A binder for this site has to cover exposed hydrophobic side chains while accommodating the charged ones right beside them. The target is a sterile alpha motif-like domain-containing protein from Colwelliaceae, and the site combines a largely acidic helical surface, dotted with aromatic rings, with an isoleucine-rich tail.

The target sequence, which may be one domain of the protein: MNEFYTWLLSQSGRNDIISDLASDVRQDSSFPLDSDNFTSLREYLENKGACPGALEALDEAWREFVEINTIKI

The starting design, an 86-residue minibinder: SEEEERERAIERFLAEAYRLFDREFGLAAPGVRLEIVPLRRGDRIGIAITLVARGRKLSLYQEYSVEELAVAAPEIVEKFRRALAQ

At the start, the binder's first strand lies across target F38, D59, W62 and R63. Its third strand pairs backbone to backbone with the target's tail at I71 and I73, and its second helix also rests against I73. All structures and outcomes here are computed predictions, and none has been tested experimentally. Each trial makes substitutions in the parent, meaning the best binder so far.

Trial 1 is R40Y/Y61P. The backbone of R40, in the first strand, hydrogen bonds to target D59, and Y61, in the third, leans on target R63. Predicted affinity stands about level with the parent's, so the pair is not kept. Y40 only grazes D59, P61 meets target K72, and binder E35 gains contacts with target N37 and F38. Gains and losses may cancel.

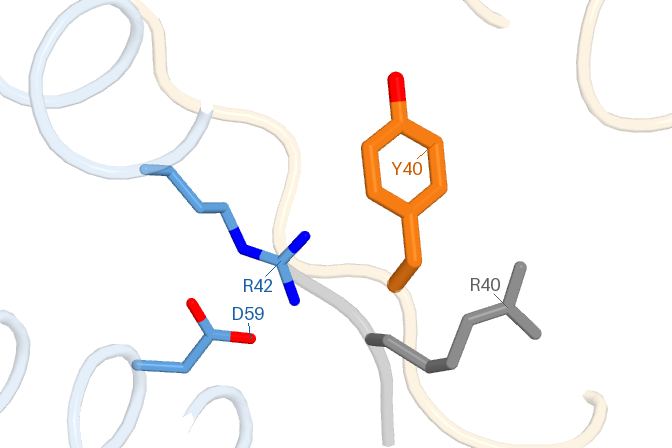
R40Y near target R42 and D59, with the old side chain in gray, the new one in orange and target residues in blue. In every panel, a dashed line is a polar contact in that particular model; the text counts only contacts that most of the models share.

Trial 2 makes R40I alone, at the position whose backbone bonds to target D59. With it in place, predicted binding falls, and the binder has no reliable placement. Isoleucine can make the same backbone bond, so that contact does not explain the loss.

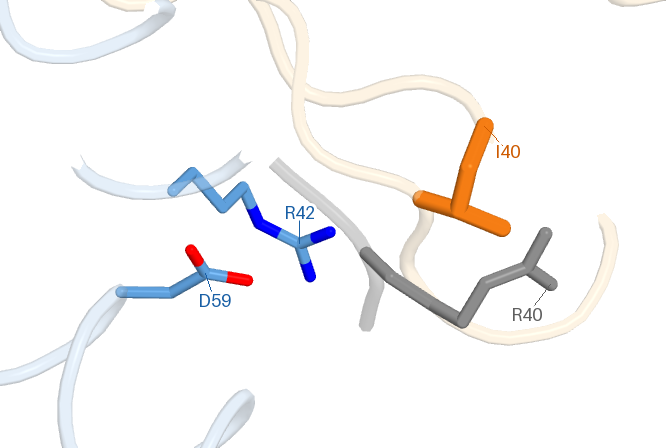
R40I beside target R42 and D59.

Trial 3 is E35M/F80Y. E35, in the first strand, touches target W62, while F80, in the second helix, touches target I73. The pair is worth a look because it impairs modelled binding. No trustworthy complex emerges, and this trial cannot separate the two effects.

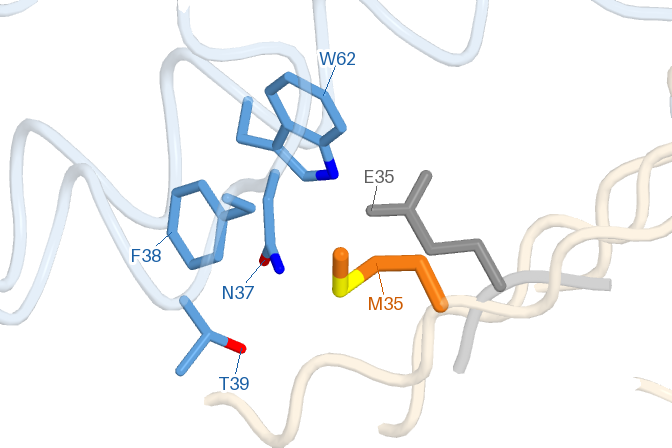
E35M with target N37, F38, T39 and W62.

Trial 4 is L51F/Y61Q. L51, in the second strand, has no consistent target contact, and Y61 rests on target R63. Think of this pair as an upgrade to predicted binding, and it becomes the parent. Q61 hydrogen bonds to target E67 and the backbone of R63, and lies against R63 and V66. Binder L39 also gains target W62, and the backbone of binder R40 bonds to R63. Glutamine's polar amide plausibly helps, though F51, still off the interface, could act indirectly.

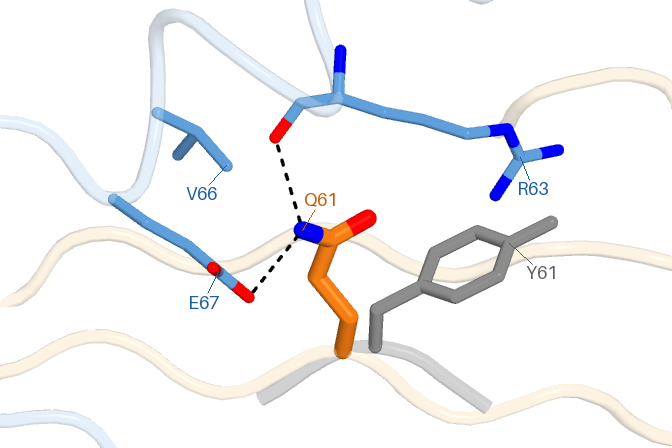
Y61Q among target R63, V66 and E67.

Trial 5 is K57E, in the third strand, where K57 touches target T70 and pairs with the backbone of target I71. Expected affinity stands far below the parent's, with no dependable docking. The added negative charge may be repelled by this acidic target.

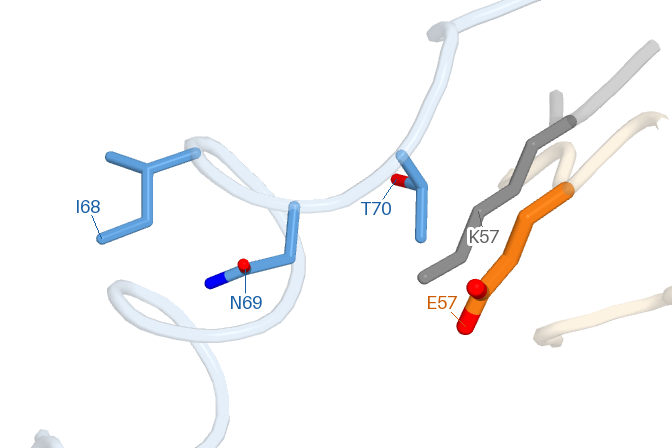
K57E alongside target I68, N69 and T70.

Trial 6 is P38S/V66A, in the binder's first strand and second helix. Neither original residue consistently touches the target. With both substitutions in place, computed binding falls sharply and the binding mode becomes uncertain. Contacts offer no explanation, although these residues may support the binder's own shape.

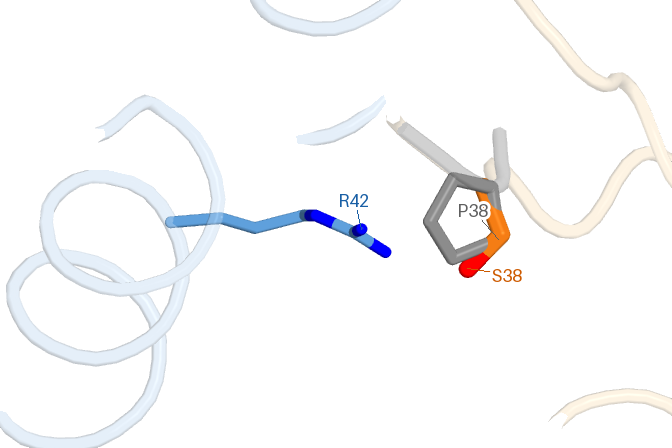
P38S near target R42, with the variant laid onto the parent's pose.

Trial 7 makes F80Y alone, adding a hydroxyl to the ring that rests on target I73. It deserves a look because it greatly impairs predicted binding. Y80 still touches I73 and binder E35 gains a bond to the backbone of target F38, but binder L39 loses target W62, and Q61 loses target V66 and E67. Accommodating the hydroxyl may disturb the wider interface.

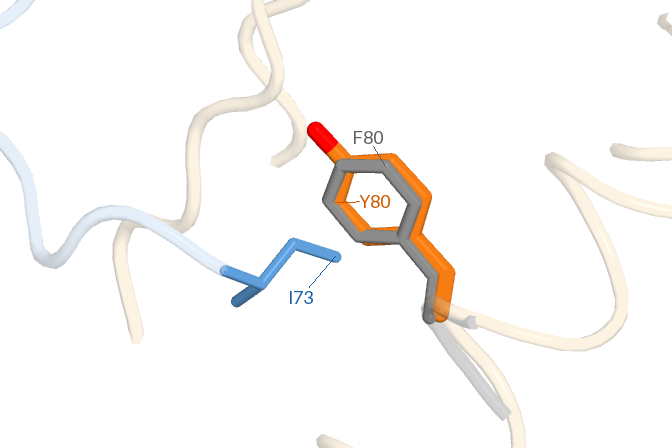
F80Y next to target I73.

Trial 8 is V37A/L39I. Both first-strand residues sit against target F38 and W62, and L39 also reaches target D59 and R63. Think of the pair as a large downgrade to modelled binding, with no credible placement. Shortening one side chain and moving the other's branch point probably spoils the fit against the aromatic rings.

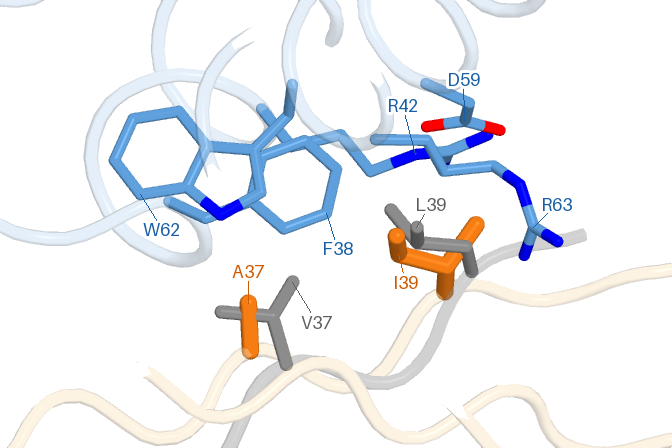
V37A/L39I facing target F38, R42, D59, W62 and R63.

Trial 9 is R41Y. R41, in the first strand, forms a salt bridge with target E60 while lying against the similarly charged target R63. Predicted affinity ends up far below the parent's. Y41 touches target D59 instead, and binder L39, R40 and Q61 lose contacts with target W62, R63 and V66, respectively. That wider loosening may matter more than the lost salt bridge.

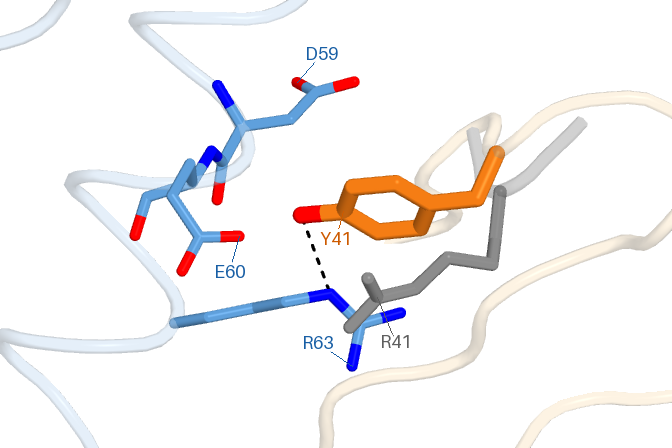
R41Y with target D59, E60 and R63.

Trial 10 is P38Y/L39Y. P38 has no regular partner, whereas L39 nestles among target F38, D59, W62 and R63. With the tyrosines in place, expected binding drops steeply and no reliable complex forms in the prediction. A ring may be too bulky at position 39, or losing the proline may alter the strand.

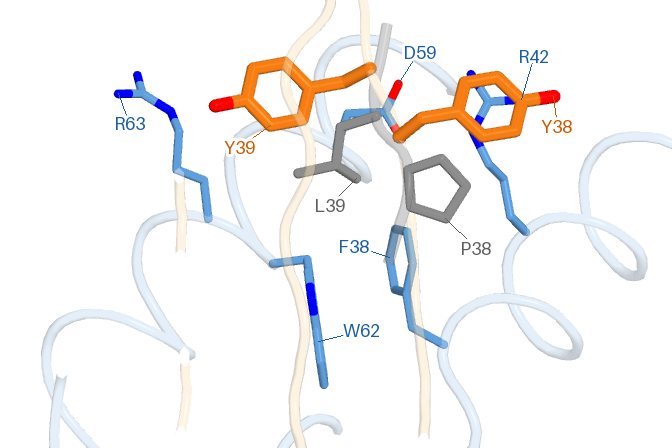
P38Y/L39Y near target F38, R42, D59, W62 and R63.

Trial 11 is E7R, at a first-helix position with no persistent target contact. It is worth a look because it improves predicted binding, and it is carried forward. R7 makes no persistent contact either. A more positive binder might suit the acidic target at long range, but the contacts do not establish a cause.

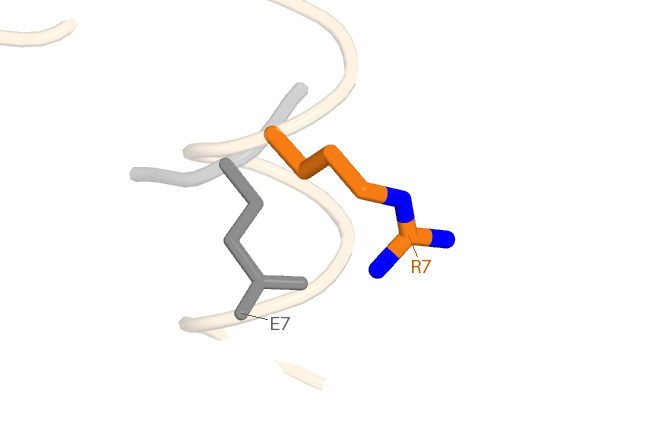
E7R, with no target residue close enough to be drawn.

Trial 12 is V37Y/R40D. V37 touches target F38 and W62, while R40 sits near target R42 and bonds through its backbone to target D59 and R63. Consider this a major downgrade to computed binding, leaving the placement unresolved. Crowding at position 37 or an acid near D59 could be responsible.

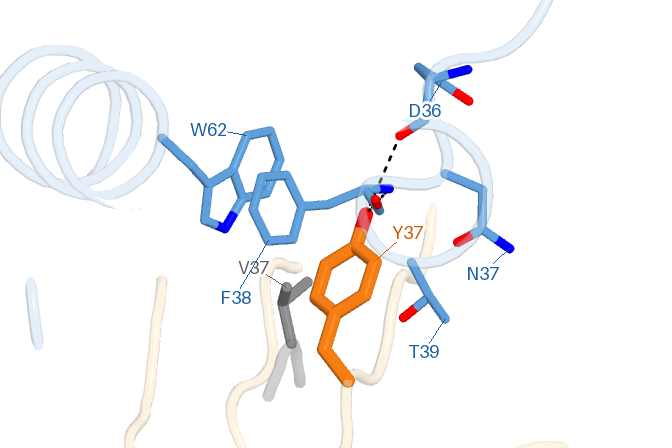
V37Y among target D36, N37, F38, T39 and W62.

Trial 13 is Q61Y, restoring the starting residue where glutamine bonds to target R63 and E67 and touches target V66. Modelled affinity stands below the parent's. Y61 merely rests on R63, binder R40 and R41 lose contacts with that arginine, and binder A48 loses target V66. This suggests that glutamine contributes to the gain in trial 4.

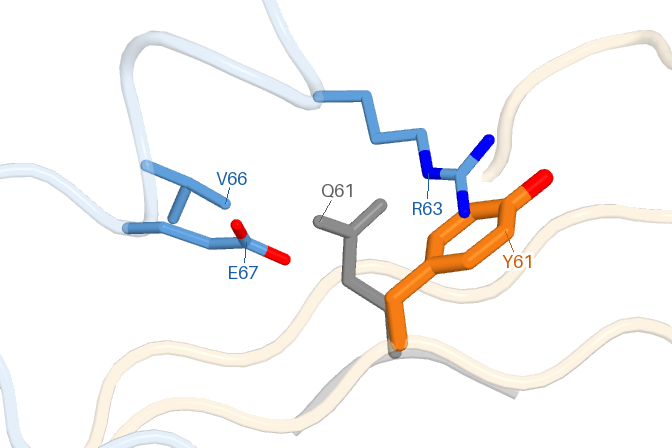
Q61Y beside target R63, V66 and E67.

Trial 14 is S59Y/Q61Y. S59, in the third strand, hydrogen bonds to target T70 and pairs with the backbone of target I71 and I73, while Q61 bonds to target R63 and E67. With both in place, predicted binding rises greatly, making this the new parent.

The binder shifts on the target. Y59 lies against target F65, V66 and N69, hydrogen bonds to E3 and keeps the backbone pairing with I71. Y61 now spans target R63, V66 and E67, its backbone bonding to T70. Binder R33 gains a salt bridge with target D36 and binder E35 engages target N37 and F38, although binder V37 and L39 give up target W62, and L39 also leaves F38. Since Q61Y alone is unfavorable, S59Y appears to drive the gain, probably because its ring reaches a surface that serine cannot.

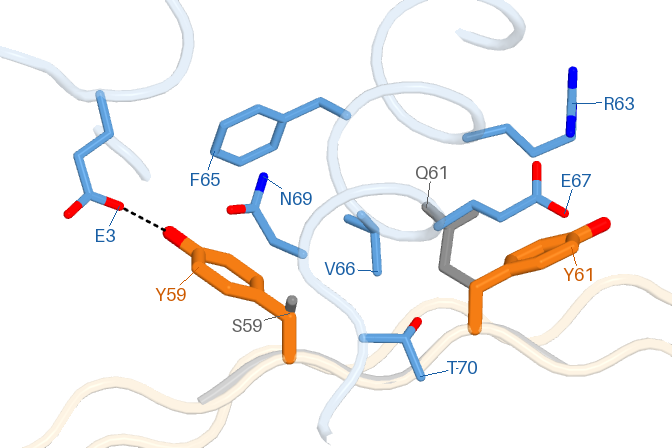
S59Y/Q61Y with target E3, R63, F65, V66, E67, N69 and T70, the old binder laid onto the new pose.

Trial 15 is E35L/A48M. E35 touches target N37 and hydrogen bonds to target F38 and T39, and A48, in the second strand, touches target V66. The pair merits attention because it severely impairs expected binding. L35 keeps only N37, while M48 reaches target F38, W62 and R63. Leucine's side chain cannot hydrogen bond, and methionine may crowd the interface, so either could contribute.

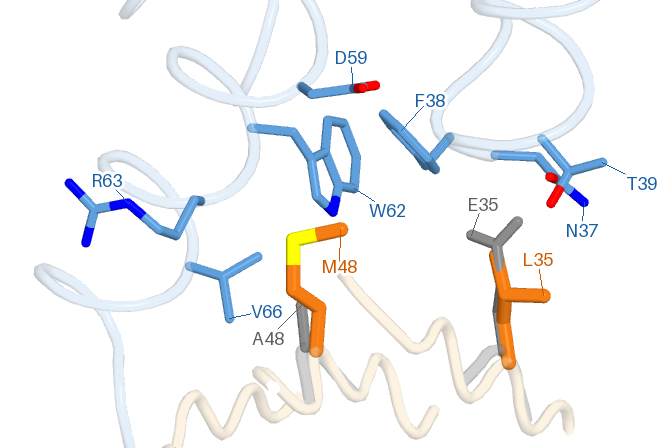
E35L/A48M with target N37, F38, T39, D59, W62, R63 and V66.

Trial 16 is L58M/Y61N, both in the third strand. L58 meets target I71, and Y61 covers target R63, V66 and E67. Think of it as a large downgrade to predicted binding. M58 retains I71 and N61 hydrogen bonds to E67 and the R63 backbone, but binder A83 loses I71. The new bonds may not make up for a missing ring and a looser hold on the tail.

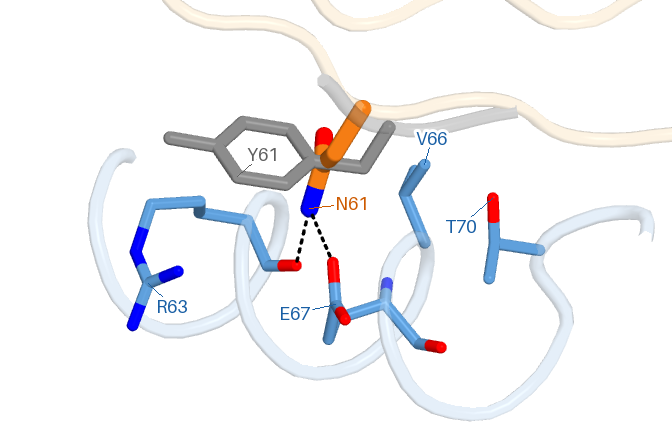
Y61N near target R63, V66, E67 and T70.

Trial 17 is R41D, reversing the charge that pairs with target E60 and sits beside target R63. Computed affinity stands about level with that of the parent, which is retained. D41 only brushes R63. The salt bridge seems dispensable in this pose, perhaps because removing arginine also relieves repulsion from R63.

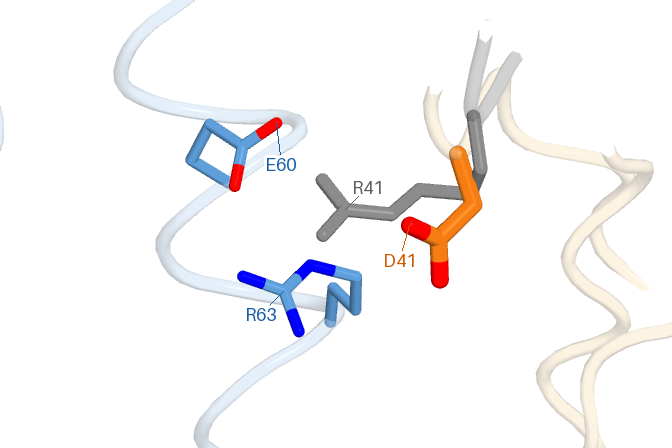
R41D with target E60 and R63.

Trial 18 is Y61I/A83K. Y61 lies across target R63, V66 and E67, and A83, in the second helix, touches target I71. With these substitutions, modelled binding falls a long way and the binder docks differently. I61 meets target N2, N37, W62 and F65, while K83 touches target F38 and forms a salt bridge with E43. Losing the ring or placing a charge against I71 may disfavor the earlier arrangement.

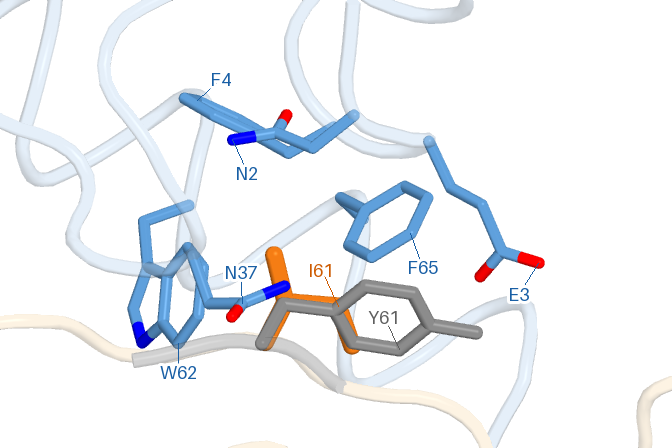
Y61I with target N2, E3, F4, N37, W62 and F65, the old binder laid onto the new pose.

Trial 19 is R33S/K79A. R33, in the first strand, forms a salt bridge with target D36, and K79, in the second helix, touches target I73. The pair is worth a look because it hardly moves predicted binding, and the parent stays. Target D36 loses its bridges to binder positions 33 and 57, but A79 still touches I73, joined by binder L60 and Q62. Extra contact with the tail may offset the loss.

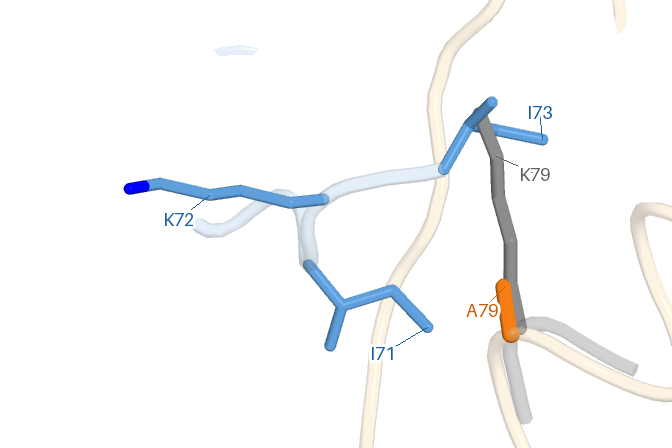
K79A beside target I71, K72 and I73.

The best design overall carries E7R/L51F/S59Y, with position 61 back at its original tyrosine. It is predicted to bind far better than the start, through a confidently modelled interface.

Its sequence: SEEEERRRAIERFLAEAYRLFDREFGLAAPGVRLEIVPLRRGDRIGIAITFVARGRKLYLYQEYSVEELAVAAPEIVEKFRRALAQ

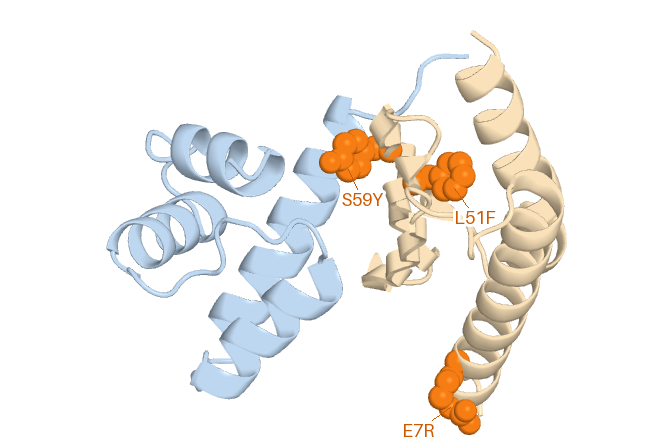
The final complex, with the target in pale blue, the binder in pale orange and side chains that differ from the start as orange spheres.

For this target, the predictions favor a strand that pairs with the backbone of target I71 and lays tyrosines at binder positions 59 and 61 across the helix around target V66. Those choices are linked: glutamine does better than tyrosine at 61 when 59 is serine, and it is untested beside Y59. Binder L58, L60, F80 and A83 give target I71 a nonpolar resting place. Elsewhere, the favored binder keeps a hydrogen bond acceptor at 35, valine at 37, leucine at 39 and a small residue at 48, though that evidence comes from paired substitutions.

The predictions also favor arginine over glutamate at binder position 7, while the salt bridges to target D36 and E60 look negotiable. They argue against glutamate at binder position 57, isoleucine at 40 and tyrosine at 41 or 80, and, more tentatively, against replacing P38 or reshaping the hydrophobic side chains on either side of it.